The target is coatomer subunit zeta from green plants (Viridiplantae).

Target sequence: MSGFHGTNDSCPLVKNILLLDSEGKRVAVKYYSDDWSTHAAKLSFEKLVFSKTSKTNARTEAEITLLDSNIIVYKFAQDLHFFVAGGEDENELVLSSVLQGFFDAVALLLRNNVEKMEALENLDLIFLCLDEMVDQGVVLETDPNVIAGKVAMQSTEASGSLSEQTLTQALATAREHLARSLLT

Starting binder sequence: SERKKIRLIFLITMRIIKKKIMAAKSKEELEKIKEEEVEPLLEFGEKMFGPEAADDISPLENLIN

Here is the predicted structure of the unmutated complex.
């Protein structure tokens, strides 16, 4: 079965993960695929995905659809719309596991208050979730308790270290880390 | 690791800037935040993480516009 596509069959790939509001506007998005090479292409895809899905009942169970040769699994909670996209040949169960893991991890971190304003107040937590789950399209983790635990630990450690700095000091520190990373 | 520290600084700085945007009382104040904080953070993020950093920051830009 795996002779022609061994690494692809054993390495699930995600093309994007989108968190849109009830008007289809981005709250947090990550694109991992070259399919969308411009900002305009990304916004156009987001509008199409929202237009195709916004009237469906994805609140009780996640739904699946096809758009432009992509499998899109999605779920809604309050004023937030969660999407995970993969290629049409990708394993739908893996994409659904990524969706559920992301949704549940966000719910844990936001204390079940899964709504736009709470997400916007905690964008750092949302992006840290995405970082723990997917790296350059490769699925790393889907267990929401593992994801939320790692994110909370990183956020707590960072808040203790970084929150004692002014914004100017934080940017200077980031530039120092950049300089050190370039020397190696 | 240095790269993880850089990522955390980037994301926490986004949250701090978001708070400043929500507290701004004038268009002039928003333009100042955009020029002095959002644009430098975007430039830094693109250098460190590539063009996808623009996607990370776009919600902040949308709040200003």
């Amino acid at each position: 079965m795996s002779g022609f596509h061994g690494t692809n069959d054993s390495c699930p790939l995600v093309k994007n993960i989108l968190l849109l509001d009830s008007e289809g506007k981005r709250v947090a998005v990550k694109y991992y695929s070259d399919d969308w090479s411009t900002h305009a292409a990304k916004l156009s895809f987001e509008k199409l995905v929202f237009s195709k899905t916004s009237k469906t009942n994805a609140r009780t169970e996640a739904e699946i659809t096809l758009l432009d040769s992509n499998i899109i699994v999605y779920k809604f909670a309050q004023d937030l719309h969660f999407f995970v996209a993969g290629g049409e040949d990708e394993n739908e169960l893996v994409l659904s596991s990524v969706l559920q893991g992301f949704f549940d991890a966000v719910a844990l971190l936001l204390r079940n208050n899964v709504e736009k304003m709470e997400a916007l107040e905690n964008l750092d937590l949302i992006f840290l979730c995405l970082d723990e789950m997917v790296d350059q399209g490769v699925v790393l983790e889907t267990d929401p308790n593992v994801i939320a635990g790692k994110v909370a630990m990183q956020s707590t450690e960072a808040s203790g270290s970084l929150s004692e700095q002014t914004l100017t000091q934080a940017l200077a520190t980031a530039r120092e880390h950049l300089a050190r990373s370039l020397l190696t | 690791s240095e790269r993880k520290k850089i990522r955390l600084i980037f994301l926490i700085t986004m949250r701090i800037i978001k708070k400043k945007i929500m507290a701004a009382k004038s268009k002039e104040e928003l333009e100042k935040i955009k020029e002095e904080e959002v644009e430098p953070l975007l430039e830094f993020g693109e250098k460190m993480f590539g063009p996808e950093a623009a996607d990370d920051i776009s919600p902040l830009e949308n709040l200003i516009n």

All structures and binding effects described here are computed predictions, and none has been measured.

## Step 1: I9V/D55R

What happens when I9V shortens a side chain in the binder's first helix and D55R reverses a charge in its third?

Computed binding goes down sharply, and the starting design remains the incumbent, the best so far. Binder Ile9 lies against target Leu162, Thr173 and Ala174, while binder Asp55 forms salt bridges with target Arg26 and Lys42. The variant cannot be placed reliably. Arginine may be repelled by those positive partners, but its effect cannot be separated from the valine's.

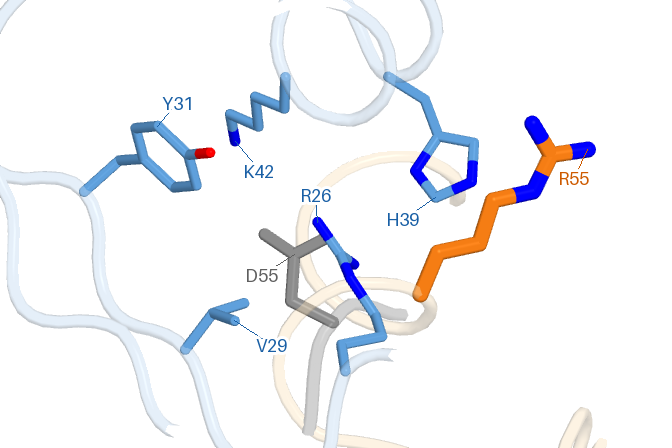
D55R is shown near target Arg26 and Lys42, with the old side chain gray, the new one orange and target residues blue. Throughout, dashed lines are the polar contacts of just the one model drawn; the description keeps to bonds found in a majority of the models.

## Step 2: L11N/F44W

How does the binder fare with L11N/F44W, a polar amide in the first helix and a larger ring in the second?

It underperforms badly in silico, and both mutations are dropped. In the incumbent, Leu11 nestles among target Asp124, Phe127 and Leu128, and binder Phe44 meets target Ala174 and Leu178. No dependable complex emerges for the variant. Asparagine could suit the largely nonpolar patch poorly, tryptophan could crowd its neighbours, or both.

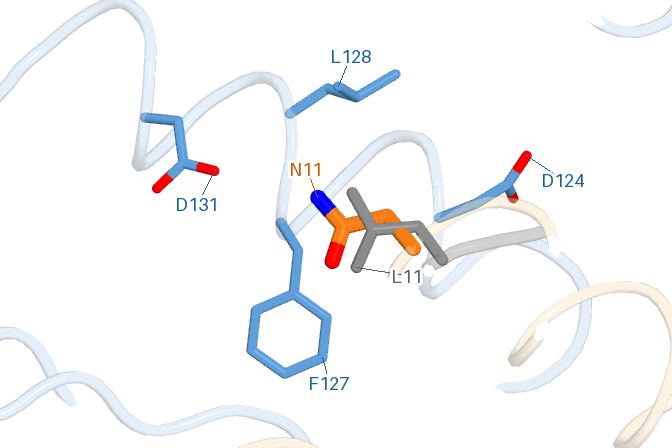
L11N appears with target Asp124, Phe127, Leu128 and Asp131.

## Step 3: D56V

What does D56V do by replacing an acid in the third helix with a branched hydrocarbon?

The modelled interaction gets much weaker, so the incumbent stays. Binder Asp56 pairs with target Lys30 and touches target Phe127, whereas the valine variant has no trustworthy docked position. A wholly nonpolar group may be a poor neighbour for the lysine's charge.

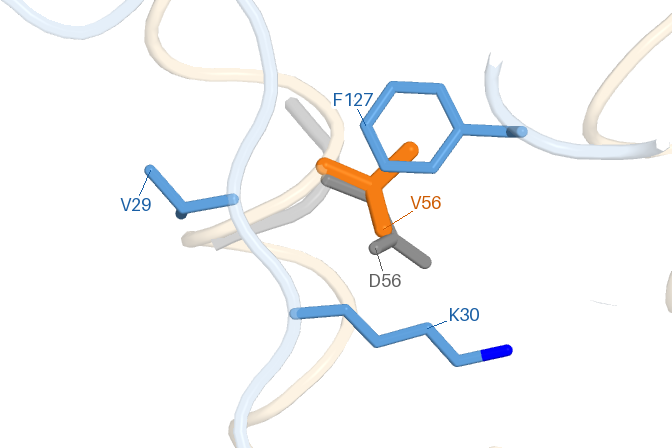
D56V is drawn beside target Val29, Lys30 and Phe127.

## Step 4: D56T

And what follows from D56T, which puts threonine at the same position?

Computed binding is about level, and the mutation is not kept. Threonine retains the contact with target Phe127 but gives up the salt bridge to target Lys30. Among changes elsewhere, binder Lys4 gains a salt bridge to target Glu132. The Lys30 bridge thus seems dispensable, and since threonine resembles valine in shape, its polar hydroxyl may account for their different outcomes.

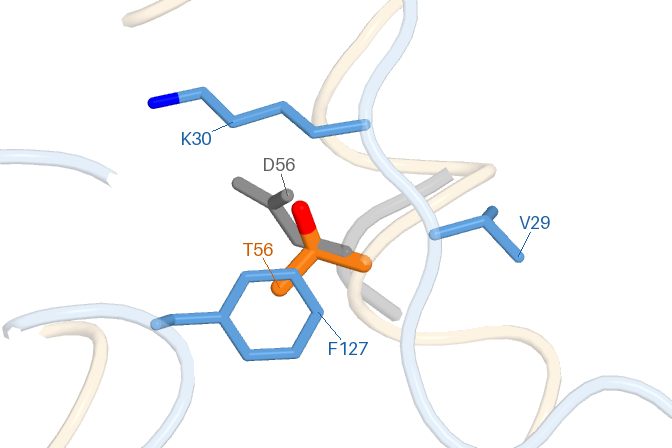
Target Val29, Lys30 and Phe127 accompany D56T.

## Step 5: D55Y

How does the model respond to D55Y, an aromatic ring in place of a third-helix acid?

The predicted effect is strongly negative, and Asp55 is retained. The tyrosine loses the salt bridges to target Arg26 and Lys42, instead meeting target Phe127 and hydrogen-bonding to target Asp131 as the binder shifts position. Although binder Asp56 takes over the pairing with Arg26, the result suggests that an acid at position 55 helps anchor the original orientation.

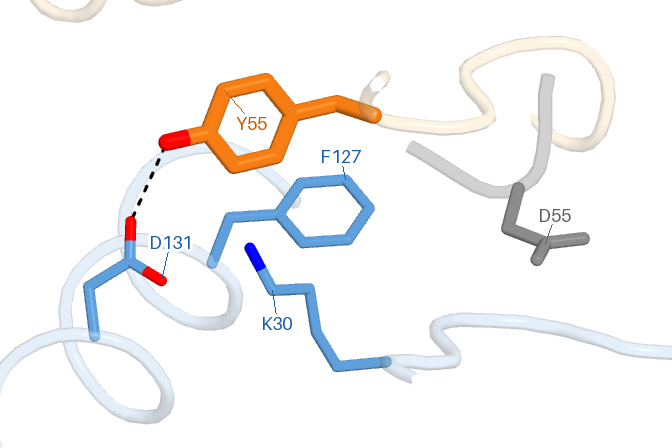
D55Y is shown with target Lys30, Phe127 and Asp131, the old binder overlaid on the new pose.

## Step 6: L11M

What comes of L11M, which exchanges one hydrophobic side chain for another in the first helix?

By the model, the variant is far less likely to bind, and it is set aside. Methionine keeps leucine's contact with target Phe127 but loses Asp124 and Leu128. The start of the binder's first helix also loses its hold on target His177. Hydrophobicity alone appears insufficient, and leucine's compact, branched shape probably matters.

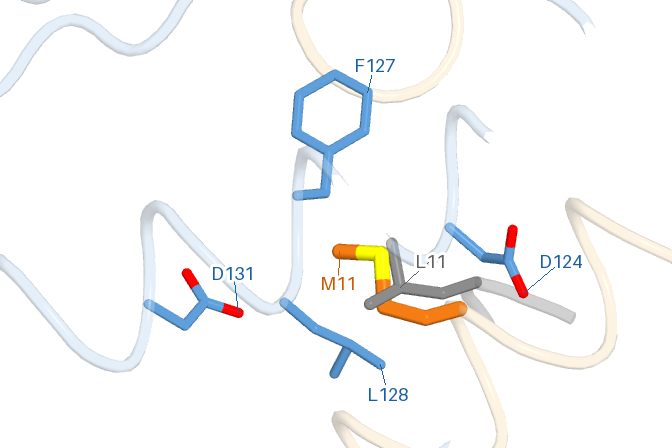
L11M is pictured among target Asp124, Phe127, Leu128 and Asp131.

## Step 7: L11K

Which way does the prediction move when L11K introduces a positive charge there?

Computed binding drops steeply, leaving the incumbent in place. Lysine might seem a partner for target Asp124, but binder Leu11 also covers target Phe127 and Leu128. The model finds no convincing arrangement for the variant, plausibly because a charge is costly to bury against those nonpolar residues.

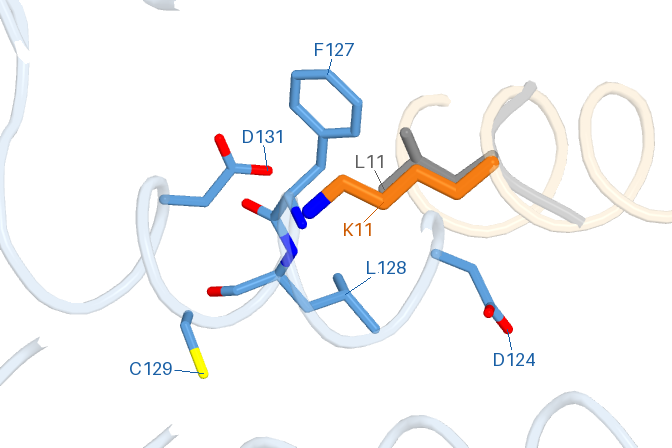
The L11K variant is laid onto the earlier design's pose, near target Asp124, Phe127 and Leu128.

## Step 8: M48F/D56E

What is the effect of M48F/D56E, adding a ring to the second helix and lengthening an acid in the third?

The pair outperforms the starting design in silico and becomes the incumbent. Binder Glu56 preserves the salt bridge to target Lys30 and the contact with Phe127, and now also rests against that lysine. Binder Phe48 only grazes target Leu178, which methionine contacted more fully, and first-helix contacts with target His177 are lost. Glutamate's extra reach may help, but neither mutation is tested alone, so the credit belongs to the pair.

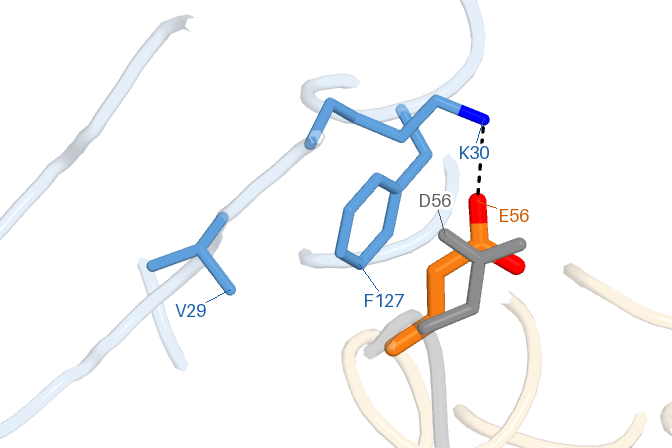
D56E appears alongside target Val29, Lys30 and Phe127.

## Step 9: R7W/F44L

How does R7W/F44L compare, with a ring added to the first helix and one removed from the second?

The modelled interaction becomes far weaker, and neither mutation is carried forward. Binder Arg7 forms a salt bridge with target Asp131, despite sitting near the like charge of target Lys30. The incumbent's Phe44 leans on target Leu171 and Ala174. Losing the bridge or adding tryptophan's bulk could be responsible, but the variant's placement is uncertain and the leucine may contribute.

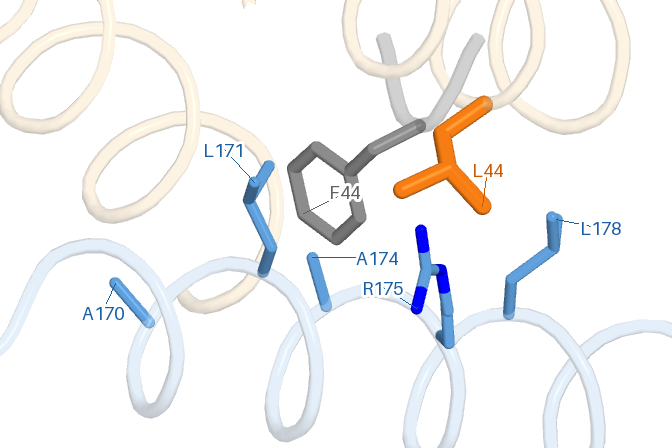
F44L is displayed with target residues including Leu171, Ala174 and Arg175.

## Step 10: F48Y

Does adding a hydroxyl to a second-helix ring through F48Y alter the prediction?

The predicted effect is roughly neutral, so Phe48 stays. Phenylalanine only brushes target Leu178, and tyrosine makes no consistent contact with the target. Such a peripheral position probably leaves room for the hydroxyl without offering it a partner.

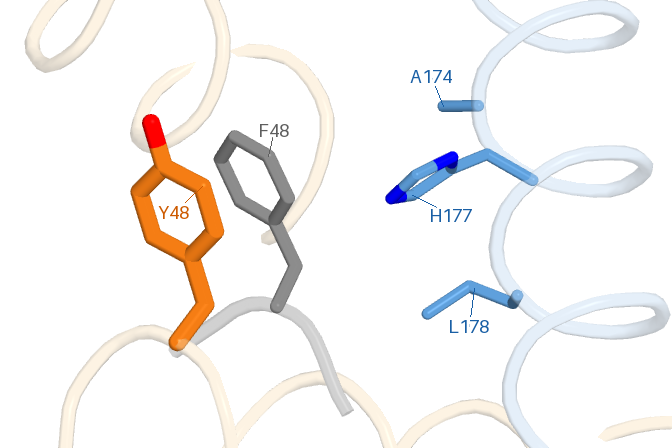
F48Y is seen with target Ala174, His177 and Leu178.

## Step 11: L11F

What happens when L11F brings a larger hydrophobic group to the first helix?

The variant underperforms by a wide margin in silico and is discarded. Phenylalanine keeps leucine's contacts with target Asp124, Phe127 and Leu128 and adds Asp131, while binder Glu2 and Ile6 regain target His177. These contacts do not explain the decline. A flat ring may fit less well than leucine even while touching more residues.

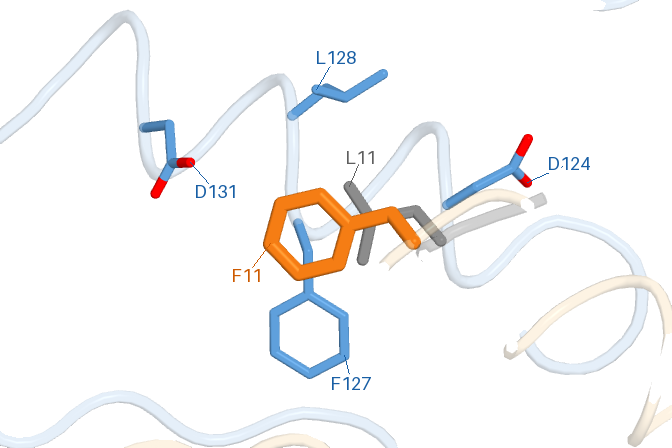
Target Asp124, Phe127, Leu128 and Asp131 are drawn around L11F.

## Step 12: S58Q

What does a longer polar side chain in the third helix, from S58Q, do to the prediction?

Computed binding hardly moves, and the incumbent stands. Binder Ser58 already hydrogen-bonds to target Arg26. Glutamine keeps that bond, lies along the arginine and adds a hydrogen bond to target His39. The cost of immobilising a longer side chain and displacing its water may cancel the gain.

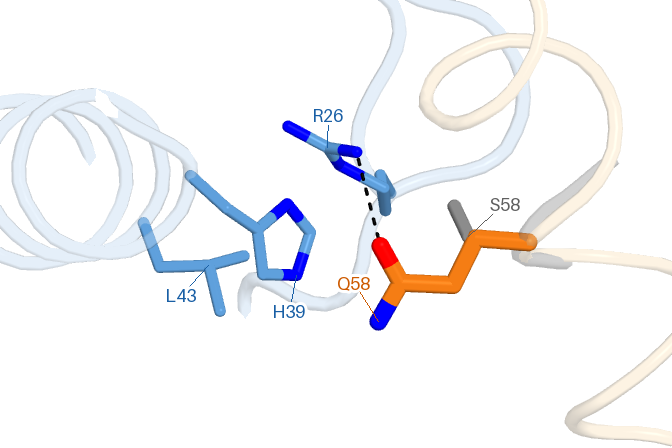
S58Q is shown beside target Arg26, His39 and Leu43.

## Step 13: R3S

How does the binder fare when R3S removes a charge near the start of its first helix?

It is about as likely to bind as before, by the model, and Arg3 is retained. Neither arginine nor serine holds a lasting contact with the target, which probably explains why so large a chemical change matters so little.

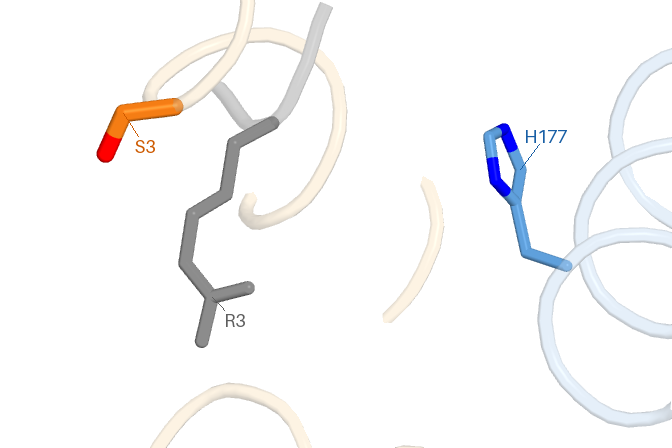
R3S is pictured with target His177.

## Step 14: F44S

What follows when F44S cuts a second-helix aromatic residue down to a small polar one?

The modelled interaction is essentially as strong as before, and the mutation is not adopted. Binder Phe44 sits against target Leu171 and Ala174, whereas serine just skims target Leu178. The ring's contacts apparently contribute little overall. This hints that the partner mutations drove the losses in steps 2 and 9, though tryptophan and leucine need not behave like serine.

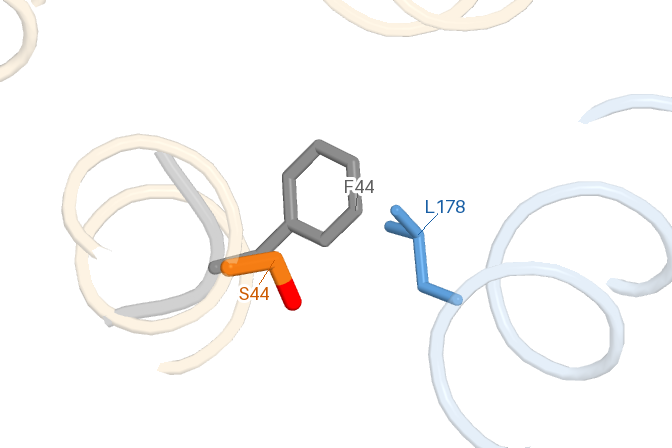
F44S appears near target Leu178, with the old binder superimposed on the new pose.

## Step 15: K4R

Does K4R, a swap between positive residues in the first helix, make a difference?

The variant performs on a par with the incumbent in silico, so Lys4 remains. Lysine rests against target Gln154, which arginine scarcely reaches, while binder Met22 picks up a contact with target Met117. With the charge preserved, these small adjustments may balance out.

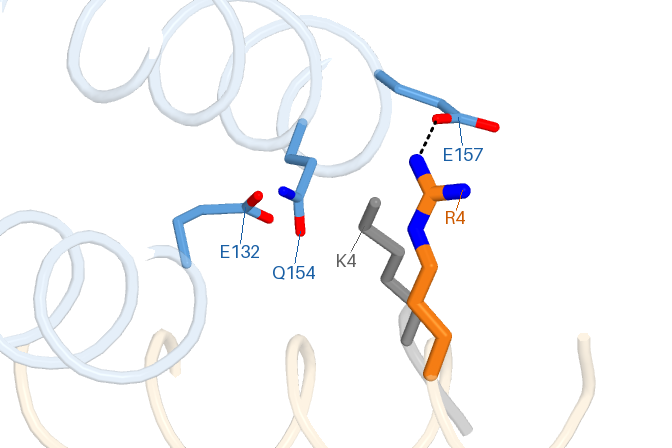
K4R is drawn with target Glu132, Gln154 and Glu157.

## Step 16: L41N

What results from L41N, which turns a second-helix leucine into a polar amide?

Computed binding goes up, and L41N joins M48F/D56E in the incumbent. Binder Leu41 has no persistent target contact, and asparagine makes only a glancing one with target Arg175. Elsewhere, binder Met14 and Leu60 both gain contact with target Leu123, while binder Ile9 loses target Ala170. The benefit may be indirect, arising from a small change in how the helices settle.

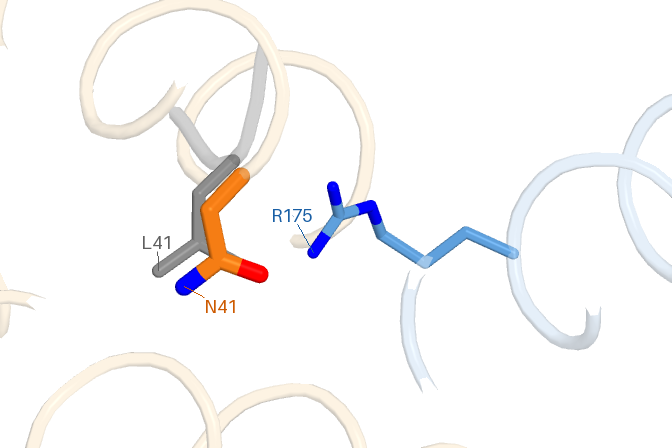
L41N is shown by target Arg175, with the old binder laid over the new pose.

## Step 17: I12Q

How does the model treat I12Q, a polar replacement for a hydrophobic residue in the first helix?

The predicted effect is positive, making this variant the incumbent. Binder Ile12 contacts target Ala158 and Leu167, whereas glutamine lightly touches target Asp124, Ser155, Ala158, Ser159 and Leu171. Nearby, binder Arg15 gains a hydrogen bond to the backbone of target Glu121 and a contact with target Asn122. Glutamine may suit these partly polar surroundings and let the arginine settle more closely.

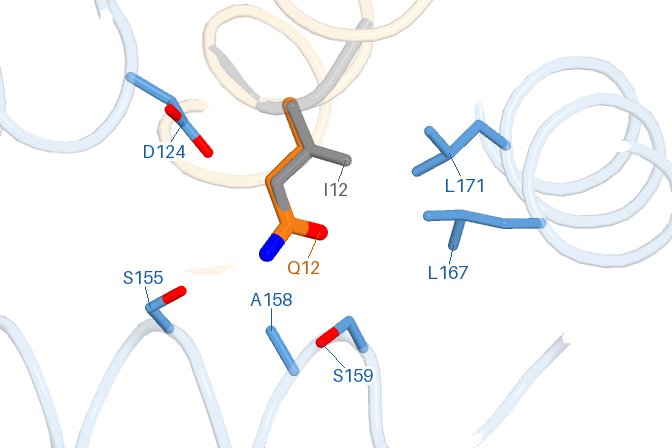
I12Q is displayed among target Asp124, Ser155, Ala158, Ser159, Leu167 and Leu171.

## Step 18: L11P/M22R

What do a proline and an arginine in the first helix, L11P/M22R, do together?

They make the binder much less likely to bind, by the model, and both are rejected. Binder Leu11 occupies the patch formed by target Asp124, Phe127 and Leu128, and binder Met22 meets target Met117. The variant yields no reliable bound structure. Proline lacks the backbone hydrogen-bond donor that a helix uses, making it the likelier cause, although M22R is never tested alone.

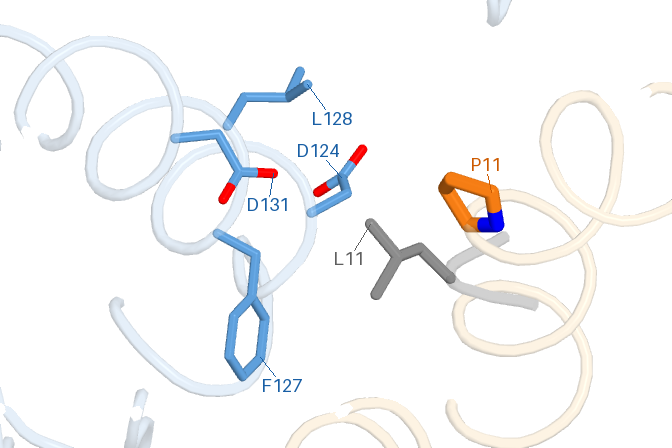
L11P is seen with target Asp124, Phe127, Leu128 and Asp131.

## What the target wants from a binder

The best design carries I12Q/L41N/M48F/D56E. It far outperforms the starting design in silico, and its interface is predicted with confidence.

Final binder sequence: SERKKIRLIFLQTMRIIKKKIMAAKSKEELEKIKEEEVEPNLEFGEKFFGPEAADEISPLENLIN

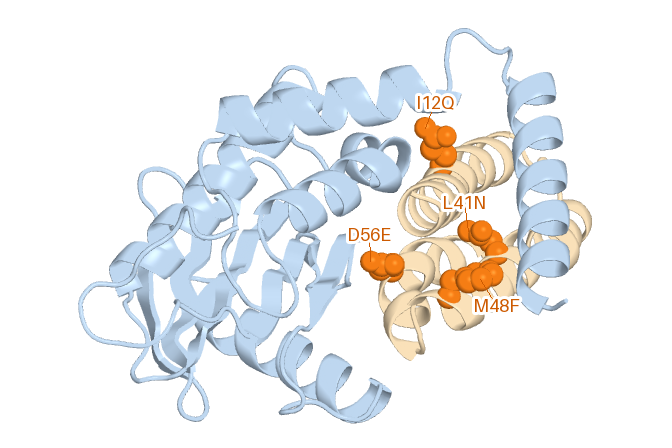
The whole final complex shows the target in pale blue, the binder in pale orange and the side chains that differ from the start as orange spheres.

The predictions favor leucine at binder position 11, seated against target Asp124, Phe127 and Leu128. Every variant that replaces it fares much worse, even with another hydrophobic residue. Binder Leu8, Met14, Leu60 and Leu63 extend this nonpolar contact over target Leu128, Phe127, Leu123 and Leu120, though their individual importance is untested.

Around that patch, the predictions favor complementary charges. Binder Asp55 pairs with target Arg26 and Lys42, and position 56 appears to need a polar or acidic side chain beside target Lys30, with glutamate selected together with Phe48. Binder Arg7, Arg15, Lys18 and Lys19 pair with target Asp131, Asp124, Glu121 and Glu164, respectively, although no step isolates those bridges. Glutamine at binder position 12 and asparagine at 41 are preferred to the original hydrophobic residues, perhaps through their effects on other contacts.

Binder positions 3, 4, 44, 48 and 58 tolerate the single mutations tried. The changes to avoid, by these predictions, are altering the shape or charge of Leu11, giving up the acid at 55 and placing a nonpolar residue such as valine at 56.